Side-chain preferences of a minibinder against a bacterial PilZ domain

The binder covers a surface of the target, a bacterial PilZ domain-containing protein, where a short helix rich in phenylalanine lies beside several strands. Aromatic and aliphatic side chains form the middle of this surface, and charged residues, mostly basic, line its rim. All structures and changes in binding described here come from a computer model's assessment of predicted interfaces, and none is measured.

Target sequence: MRQHPRITFRSLFRIKVSRAEDDQLIGYVGDISEGGLRMLGDRLLEPGSEHHLRLRMRDRHGEMRHVDIQVTCQWSAENTRTGHIESGLALKGESVAYNRLLADMRYKPAR

Starting binder sequence: QEEEEDERDEKIEKLLEELAKALREFKKAKKEGSPSIKEALFELLKEFRKIAKVMDEKELSFFIRFFIAELAQ

Co-folded model of the target and the binder:
Amino acid sequence: MRQHPRITFRSLFRIKVSRAEDDQLIGYVGDISEGGLRMLGDRLLEPGSEHHLRLRMRDRHGEMRHVDIQVTCQWSAENTRTGHIESGLALKGESVAYNRLLADMRYKPAR
Amino acid sequence: QEEEEDERDEKIEKLLEELAKALREFKKAKKEGSPSIKEALFELLKEFRKIAKVMDEKELSFFIRFFIAELAQ
Repeated sequence: MRQHPRITFRSLFRIKVSRAEDDQLIGYVGDISEGGLRMLGDRLLEPGSEHHLRLRMRDRHGEMRHVDIQVTCQWSAENTRTGHIESGLALKGESVAYNRLLADMRYKPAR
Repeated sequence: QEEEEDERDEKIEKLLEELAKALREFKKAKKEGSPSIKEALFELLKEFRKIAKVMDEKELSFFIRFFIAELAQ
């Protein structure tokens, strides 16, 4: 029998996505990996379009950090369950700061 | 200024956890047909009101869609 998922909203605001040019909030990260991210927002993006984004997250010490990245939109579509627009964004090039952000997000203290 | 934003973010995180607990209690009461469903709904709306007072318009607009989707399940 499938385990019922726990309801939590905390992760929804973990990583904020802003347009780097004017720091306007445009969405939140749903999933993030070495190659890119899935953004939850309110506007469809054109596949192939390029964007300069600012990611904001608290690090393991509670301090707000930001990382600017360039991405290419791979796909964009409405999530029928929530009504949000989801966009698959591929990272352009490499970013040490982005990789460090991923490491902080994935950090697990020893038990 | 950064300290004030940190405190607001922490407050929002705590309120979201309280809302999630209230939502779980409401969904449990609804599933079981409990006579306490009205009280659970009232507490859920009370927690939602607390969050709505702290979130700005864009945050609330983004969040409320997830909230409604969870209620519809």

The binder has three helices, of which the first and third face the target. Initially, helix 1 lays L16, L19, A20 and L23 against target F9, while its D6, D9 and E13 pair with basic target residues. Helix 3 sets F62, F63 and F66 among target F9, L12, F13, Y28, L40 and H84. Each candidate carries several binder edits and is compared with the parent sequence, the best design up to that point.

The first candidate combines E17V, F63L, R65M and A72K, which are predicted to strengthen binding greatly. On helix 1, V17 packs against target R10, where the glutamate had no steady contact. On helix 3, L63 keeps target F9 and F13 but gives up L12, M65 only grazes the target H84 that arginine packed against, and K72 has no lasting partner. The smaller leucine may let the helices settle more closely, although no edit can be credited separately. All four enter the parent sequence.

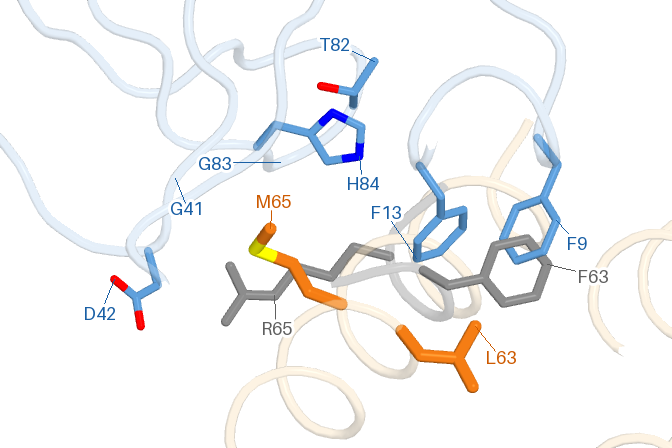
F63L and R65M near target F9, F13 and H84, with old side chains in gray, new ones in orange and target residues in blue. Here and below, any dashes link polar atoms that lie close in one sampled model; the text follows the consensus of the predictions, so the two can differ.

Following A20S, F26Y, L44A and F48Y, the binder is expected to hold the target more tightly. A20 only brushed target F9 and R10, whereas S20 packs on R10 and hydrogen-bonds to its backbone. A small hydroxyl suits a close approach to exposed main chain and plausibly explains the gain, since the other three positions make no steady target contact. Effects on the binder's own fold remain possible. These edits are also carried forward.

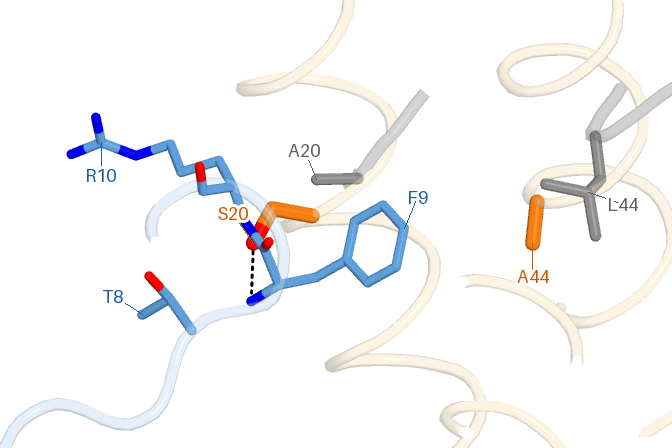
A20S and L44A, shown with target T8, F9 and R10.

The candidate with D9E, E10T, R24K and F66G is modelled as a weaker binder than its parent. Binder F66 reaches target F9, L12, F13, Y28, L40 and H84, but glycine barely meets F9. Removing the ring probably leaves a hydrophobic hollow unfilled, a cost apparently not repaid by a salt bridge from E9 to target K16 and a hydrogen bond from T10 to target R58. The parent sequence stands.

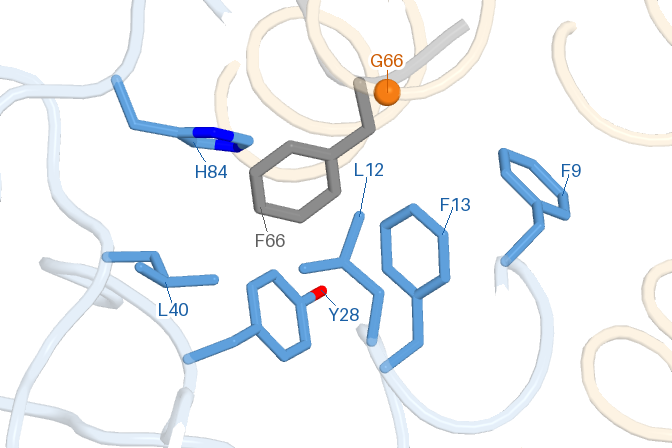
F66G among target F9, L12, F13, Y28, L40 and H84.

If the binder acquires F62H, M65I, F66Q and A69M, the predicted complex is far less stable. No reliable binding arrangement emerges, so only the old contacts can be read. In the parent, F62 lies across target L25, I26, G27, Y28, G41 and D42, next to the hollow occupied by F66. Making both rings more polar likely weakens the hydrophobic center, and the candidate is discarded.

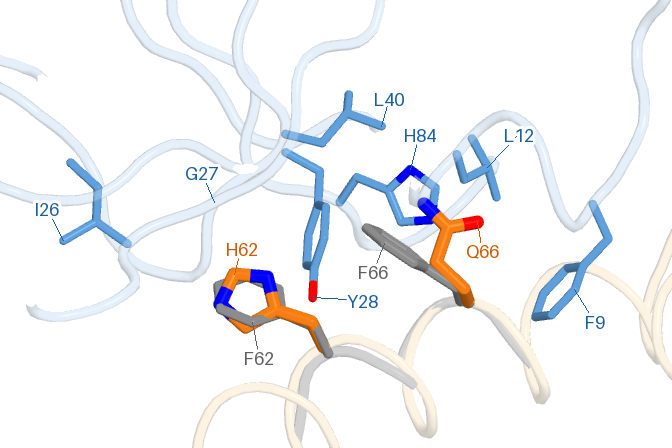
F62H and F66Q laid onto the earlier design's pose, near target F9, L12, Y28 and L40.

Predicted binding under D6Q, L16V, R24M and E59P is severely impaired, and the model cannot place the binder with confidence. The edits remove the charges that pair D6 with target R58 and E59 with target K16, and shorten the leucine resting on target F13. Proline may also distort helix 3. None is retained.

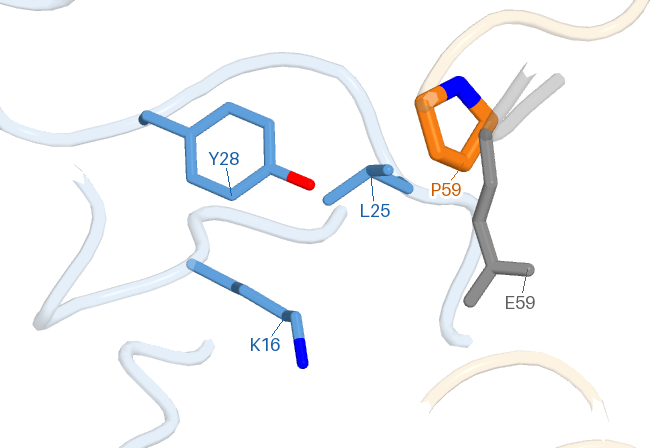
E59P beside target K16, L25 and Y28.

Together, E18P, R24E and A40L leave computed binding about as it is. Binder positions 18 and 40 have no steady target contact before or after. R24 skims target T8, and E24 skims R6 and T8, so this edge of the interface seems tolerant even of charge reversal. The parent sequence is kept.

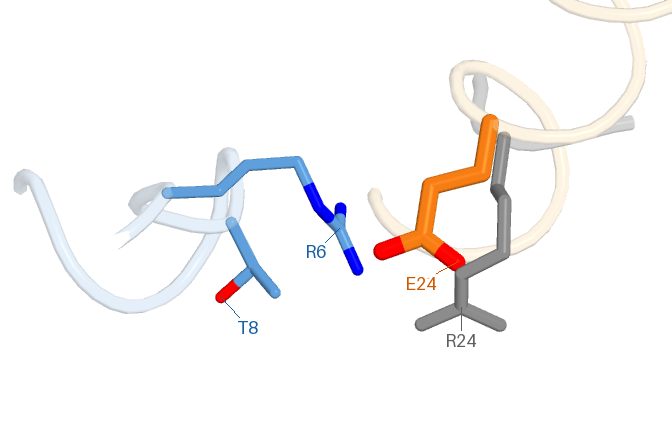
R24E beside target R6 and T8.

After D6E, D9Y, E13Q and M65N, the binder is expected to bind much less tightly, and its position becomes uncertain. In the parent, D6 and E13 both form salt bridges with target R58, while D9 touches target M64 and M65 rests on target H84. Neutralizing E13 and crowding its neighborhood with tyrosine may disrupt this charged end of the interface. The edits are dropped.

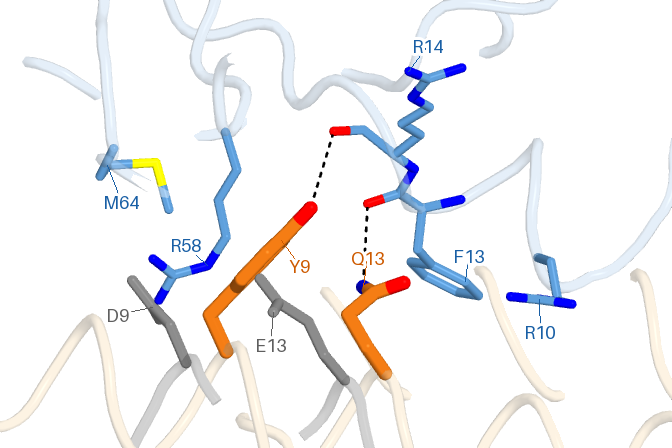
D9Y and E13Q near target R10, F13, R58 and M64.

Built from the same parent, the D9Q, L16Y, S20I and L63W candidate is predicted to be much the weaker binder. Isoleucine cannot supply the side-chain hydrogen bond that S20 makes to target R10, and it finds no steady contact. Y16 stays on target F13, while W63 trades target F9 for L12 and Y28. Binder V17 and L19 also lose their packing, suggesting that the added bulk pushes helix 1 away. The parent is unchanged.

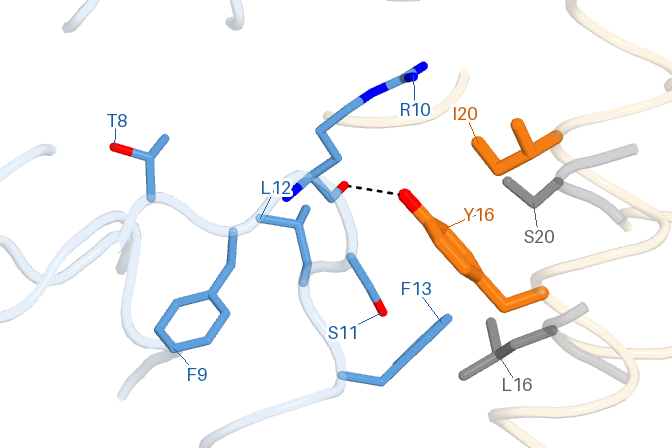
L16Y and S20I along target F9, R10, L12 and F13.

With L16F, L19W, K58P and A69M, the complex is computed to be far less stable, with no dependable pose. Binder L16 and L19 sit on target F13 and F9, respectively, where larger rings may not fit. Proline also removes the K58 side chain, which packs on target L25 and pairs with target D42. This candidate is set aside.

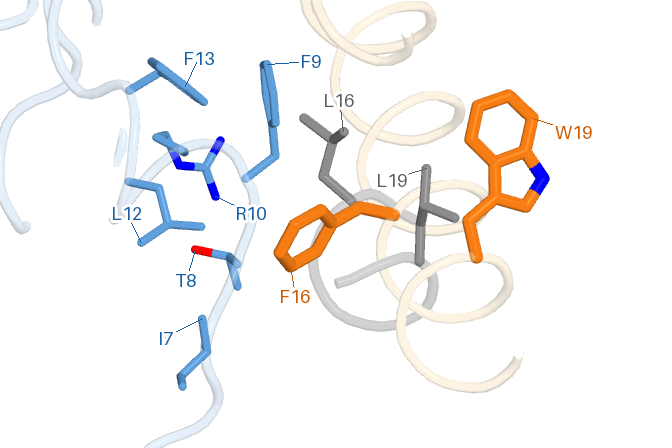
L16F and L19W near target F9, R10 and F13.

Binding under D6N, E13P, L23T and F66W is predicted to suffer greatly. The binder shifts, and W66 touches only target F9, as though tryptophan were too large for the hollow. N6 keeps a hydrogen bond to target R58 in place of a salt bridge, but P13 loses R58 altogether and T23 loses target F9. With both helices affected, the cause cannot be isolated, and the parent remains.

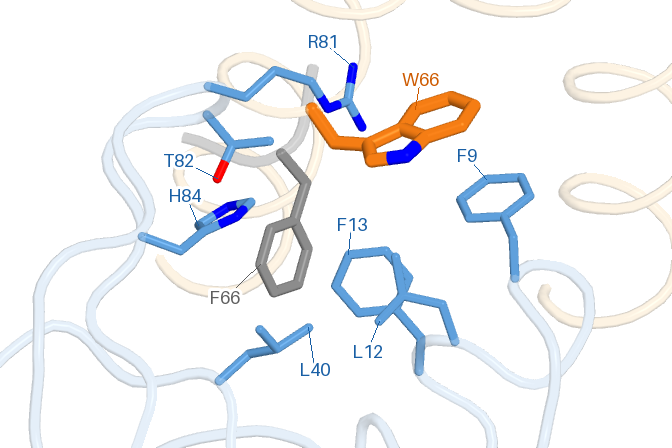
F66W near target F9, L12, F13, L40 and H84.

The combination of D9E, E10R, L23P and K58R weakens modelled binding. Binder R58 preserves the salt bridge to target D42 and adds a hydrogen bond to the backbone of target L25, and E9 pairs with target K16. Binder R10 hydrogen-bonds to the backbone of target G62 and packs on target R58, though it brings like charges together. P23 loses target F9 and may bend helix 1, which would fit the loss of S20 packing on target R10. No edit is adopted.

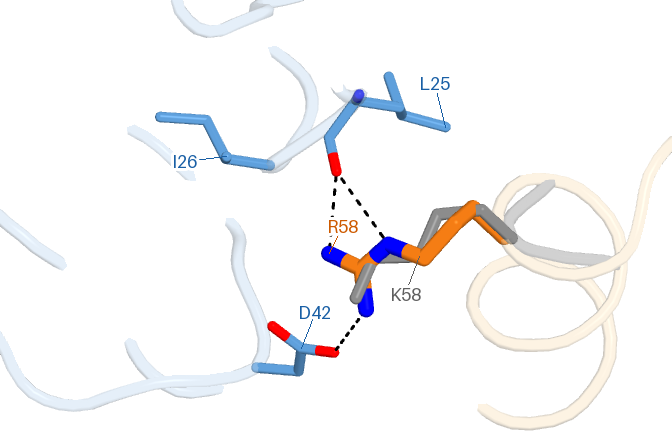
K58R beside target L25, I26 and D42.

Following L16I, E59L, F66M and E70R, the binder is expected to bind far more weakly, and no trustworthy complex is obtained. L59 cannot form the salt bridge to target K16, and the other edits alter side chains that pack on target F9 or F13. Isoleucine and methionine remain hydrophobic, so shape may matter as well, but the lost charge confounds that reading. The parent is retained.

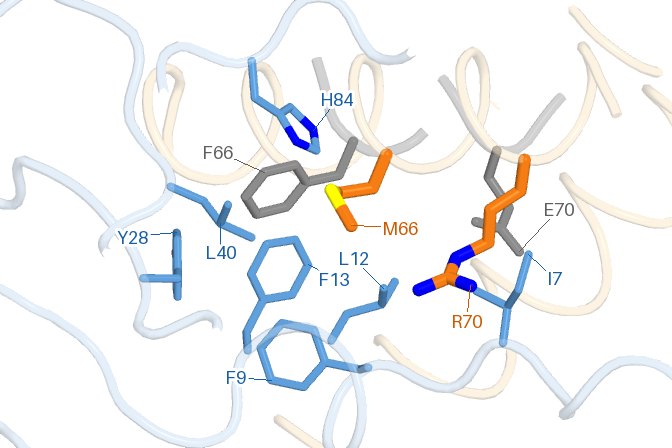
F66M and E70R near target F9, L12, F13 and Y28.

The Q1N, E10K and E39A candidate is computed to be a stronger binder than its parent. Binder positions 1 and 39 make no steady target contact in either form. K10 packs along target R58, which E10 hardly reached. The long lysine chain may add useful packing, but the two residues share a positive charge, and the contacts do not fully explain the gain. This candidate becomes the parent sequence.

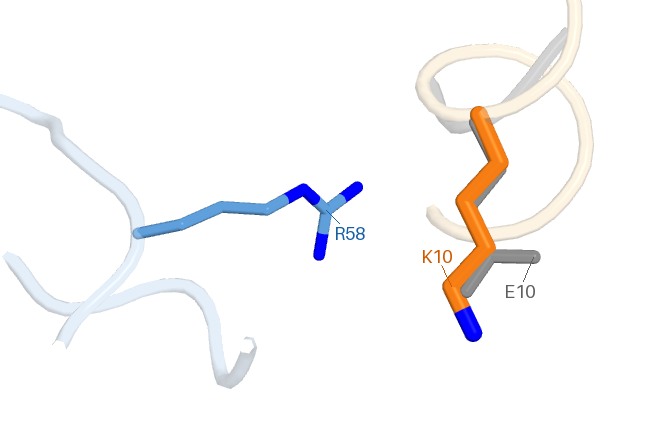
E10K beside target R58.

Should this parent acquire V17A, E70N and Q73T, the predicted complex becomes much less stable. A17 scarcely reaches target R10, N70 scarcely reaches target F9, and T73 loses a faint contact with target R81 and T82. Packing of binder S20 on target R10 and of F66 on target Y28 also disappears. Shorter side chains seem to loosen both helices, and the edits are rejected.

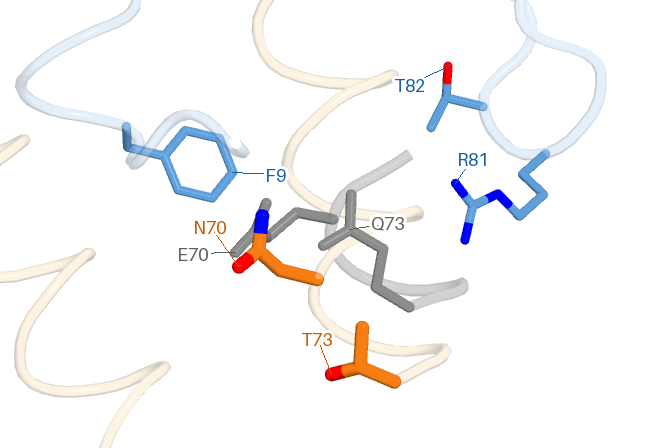
E70N and Q73T near target F9, R81 and T82.

Under R8F, S20Y, F66Y and E70V, predicted binding is heavily impaired, and the binder's placement is unresolved. R8F removes a positive charge near target K16, which in principle should help. However, Y20 probably cannot fit where serine meets the backbone of target R10, and Y66 would bring a hydroxyl into a largely nonpolar hollow. The parent is again kept.

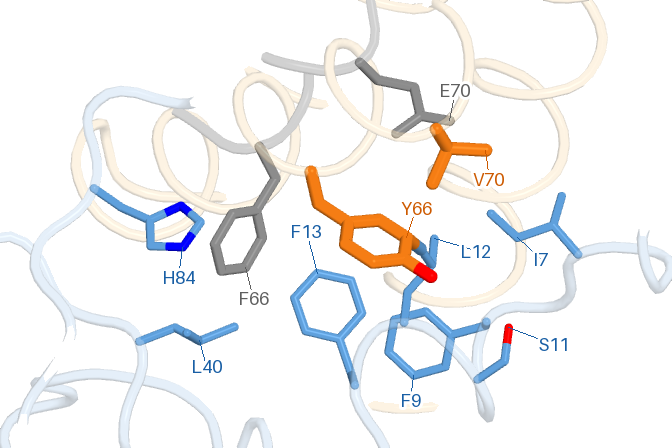
F66Y and E70V near target F9, L12, F13 and L40.

The edits V17A, K58L, M65I and F66Y are predicted to weaken binding greatly, leaving no well-defined complex. Besides altering the ring at binder position 66, they trim the valine on target R10, remove the salt bridge to target D42 and place a branched residue against target H84. Any of these could contribute, and none is carried forward.

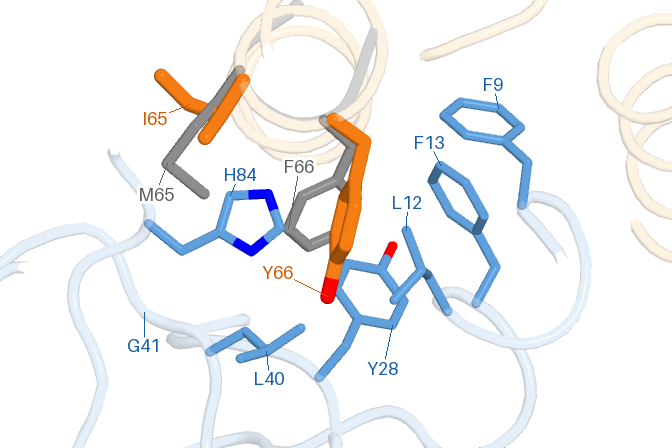
F66Y and M65I laid onto the earlier design's pose, near target F9, Y28, L40 and H84.

The best design is therefore the parent sequence formed by Q1N, E10K and E39A, which also carries the edits of the first two candidates. Its interface is modelled with confidence, and it is predicted to bind far better than the starting design.

Final binder sequence: NEEEEDERDKKIEKLLVELSKALREYKKAKKEGSPSIKAALFEALKEYRKIAKVMDEKELSFLIMFFIAELKQ

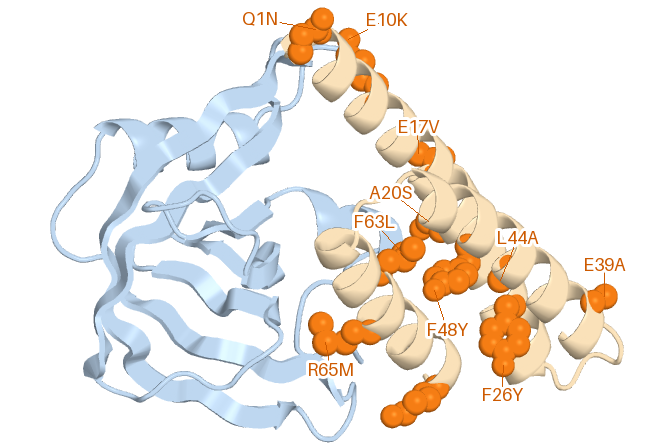
The whole final complex, with the target in pale blue, the binder in pale orange and side chains that differ from the start as orange spheres.

For this target, the predictions favor a closely fitted hydrophobic center. Binder F66 fills the hollow among target F9, L12, F13, Y28, L40 and H84, and F62 covers the adjoining strands. Leucines at binder positions 16, 19, 23 and 63 enclose target F9 and F13, with E70 also packing on F9. Every candidate that replaces F66 or L16 fares worse, although always alongside other edits. Beside target R10, the favored pair is valine at binder position 17 for packing and serine at 20 for a backbone hydrogen bond.

At the rim, the predictions favor acidic binder residues at 6 and 13 for target R58, with lysine at 10 packing alongside, an acid at 59 for target K16, and a basic residue at 58 for target D42. They disfavor larger rings at binder positions 16, 19, 20 and 63, shorter side chains at 17 and 70, prolines at contacting helical positions, and additional salt bridges gained at the expense of central packing.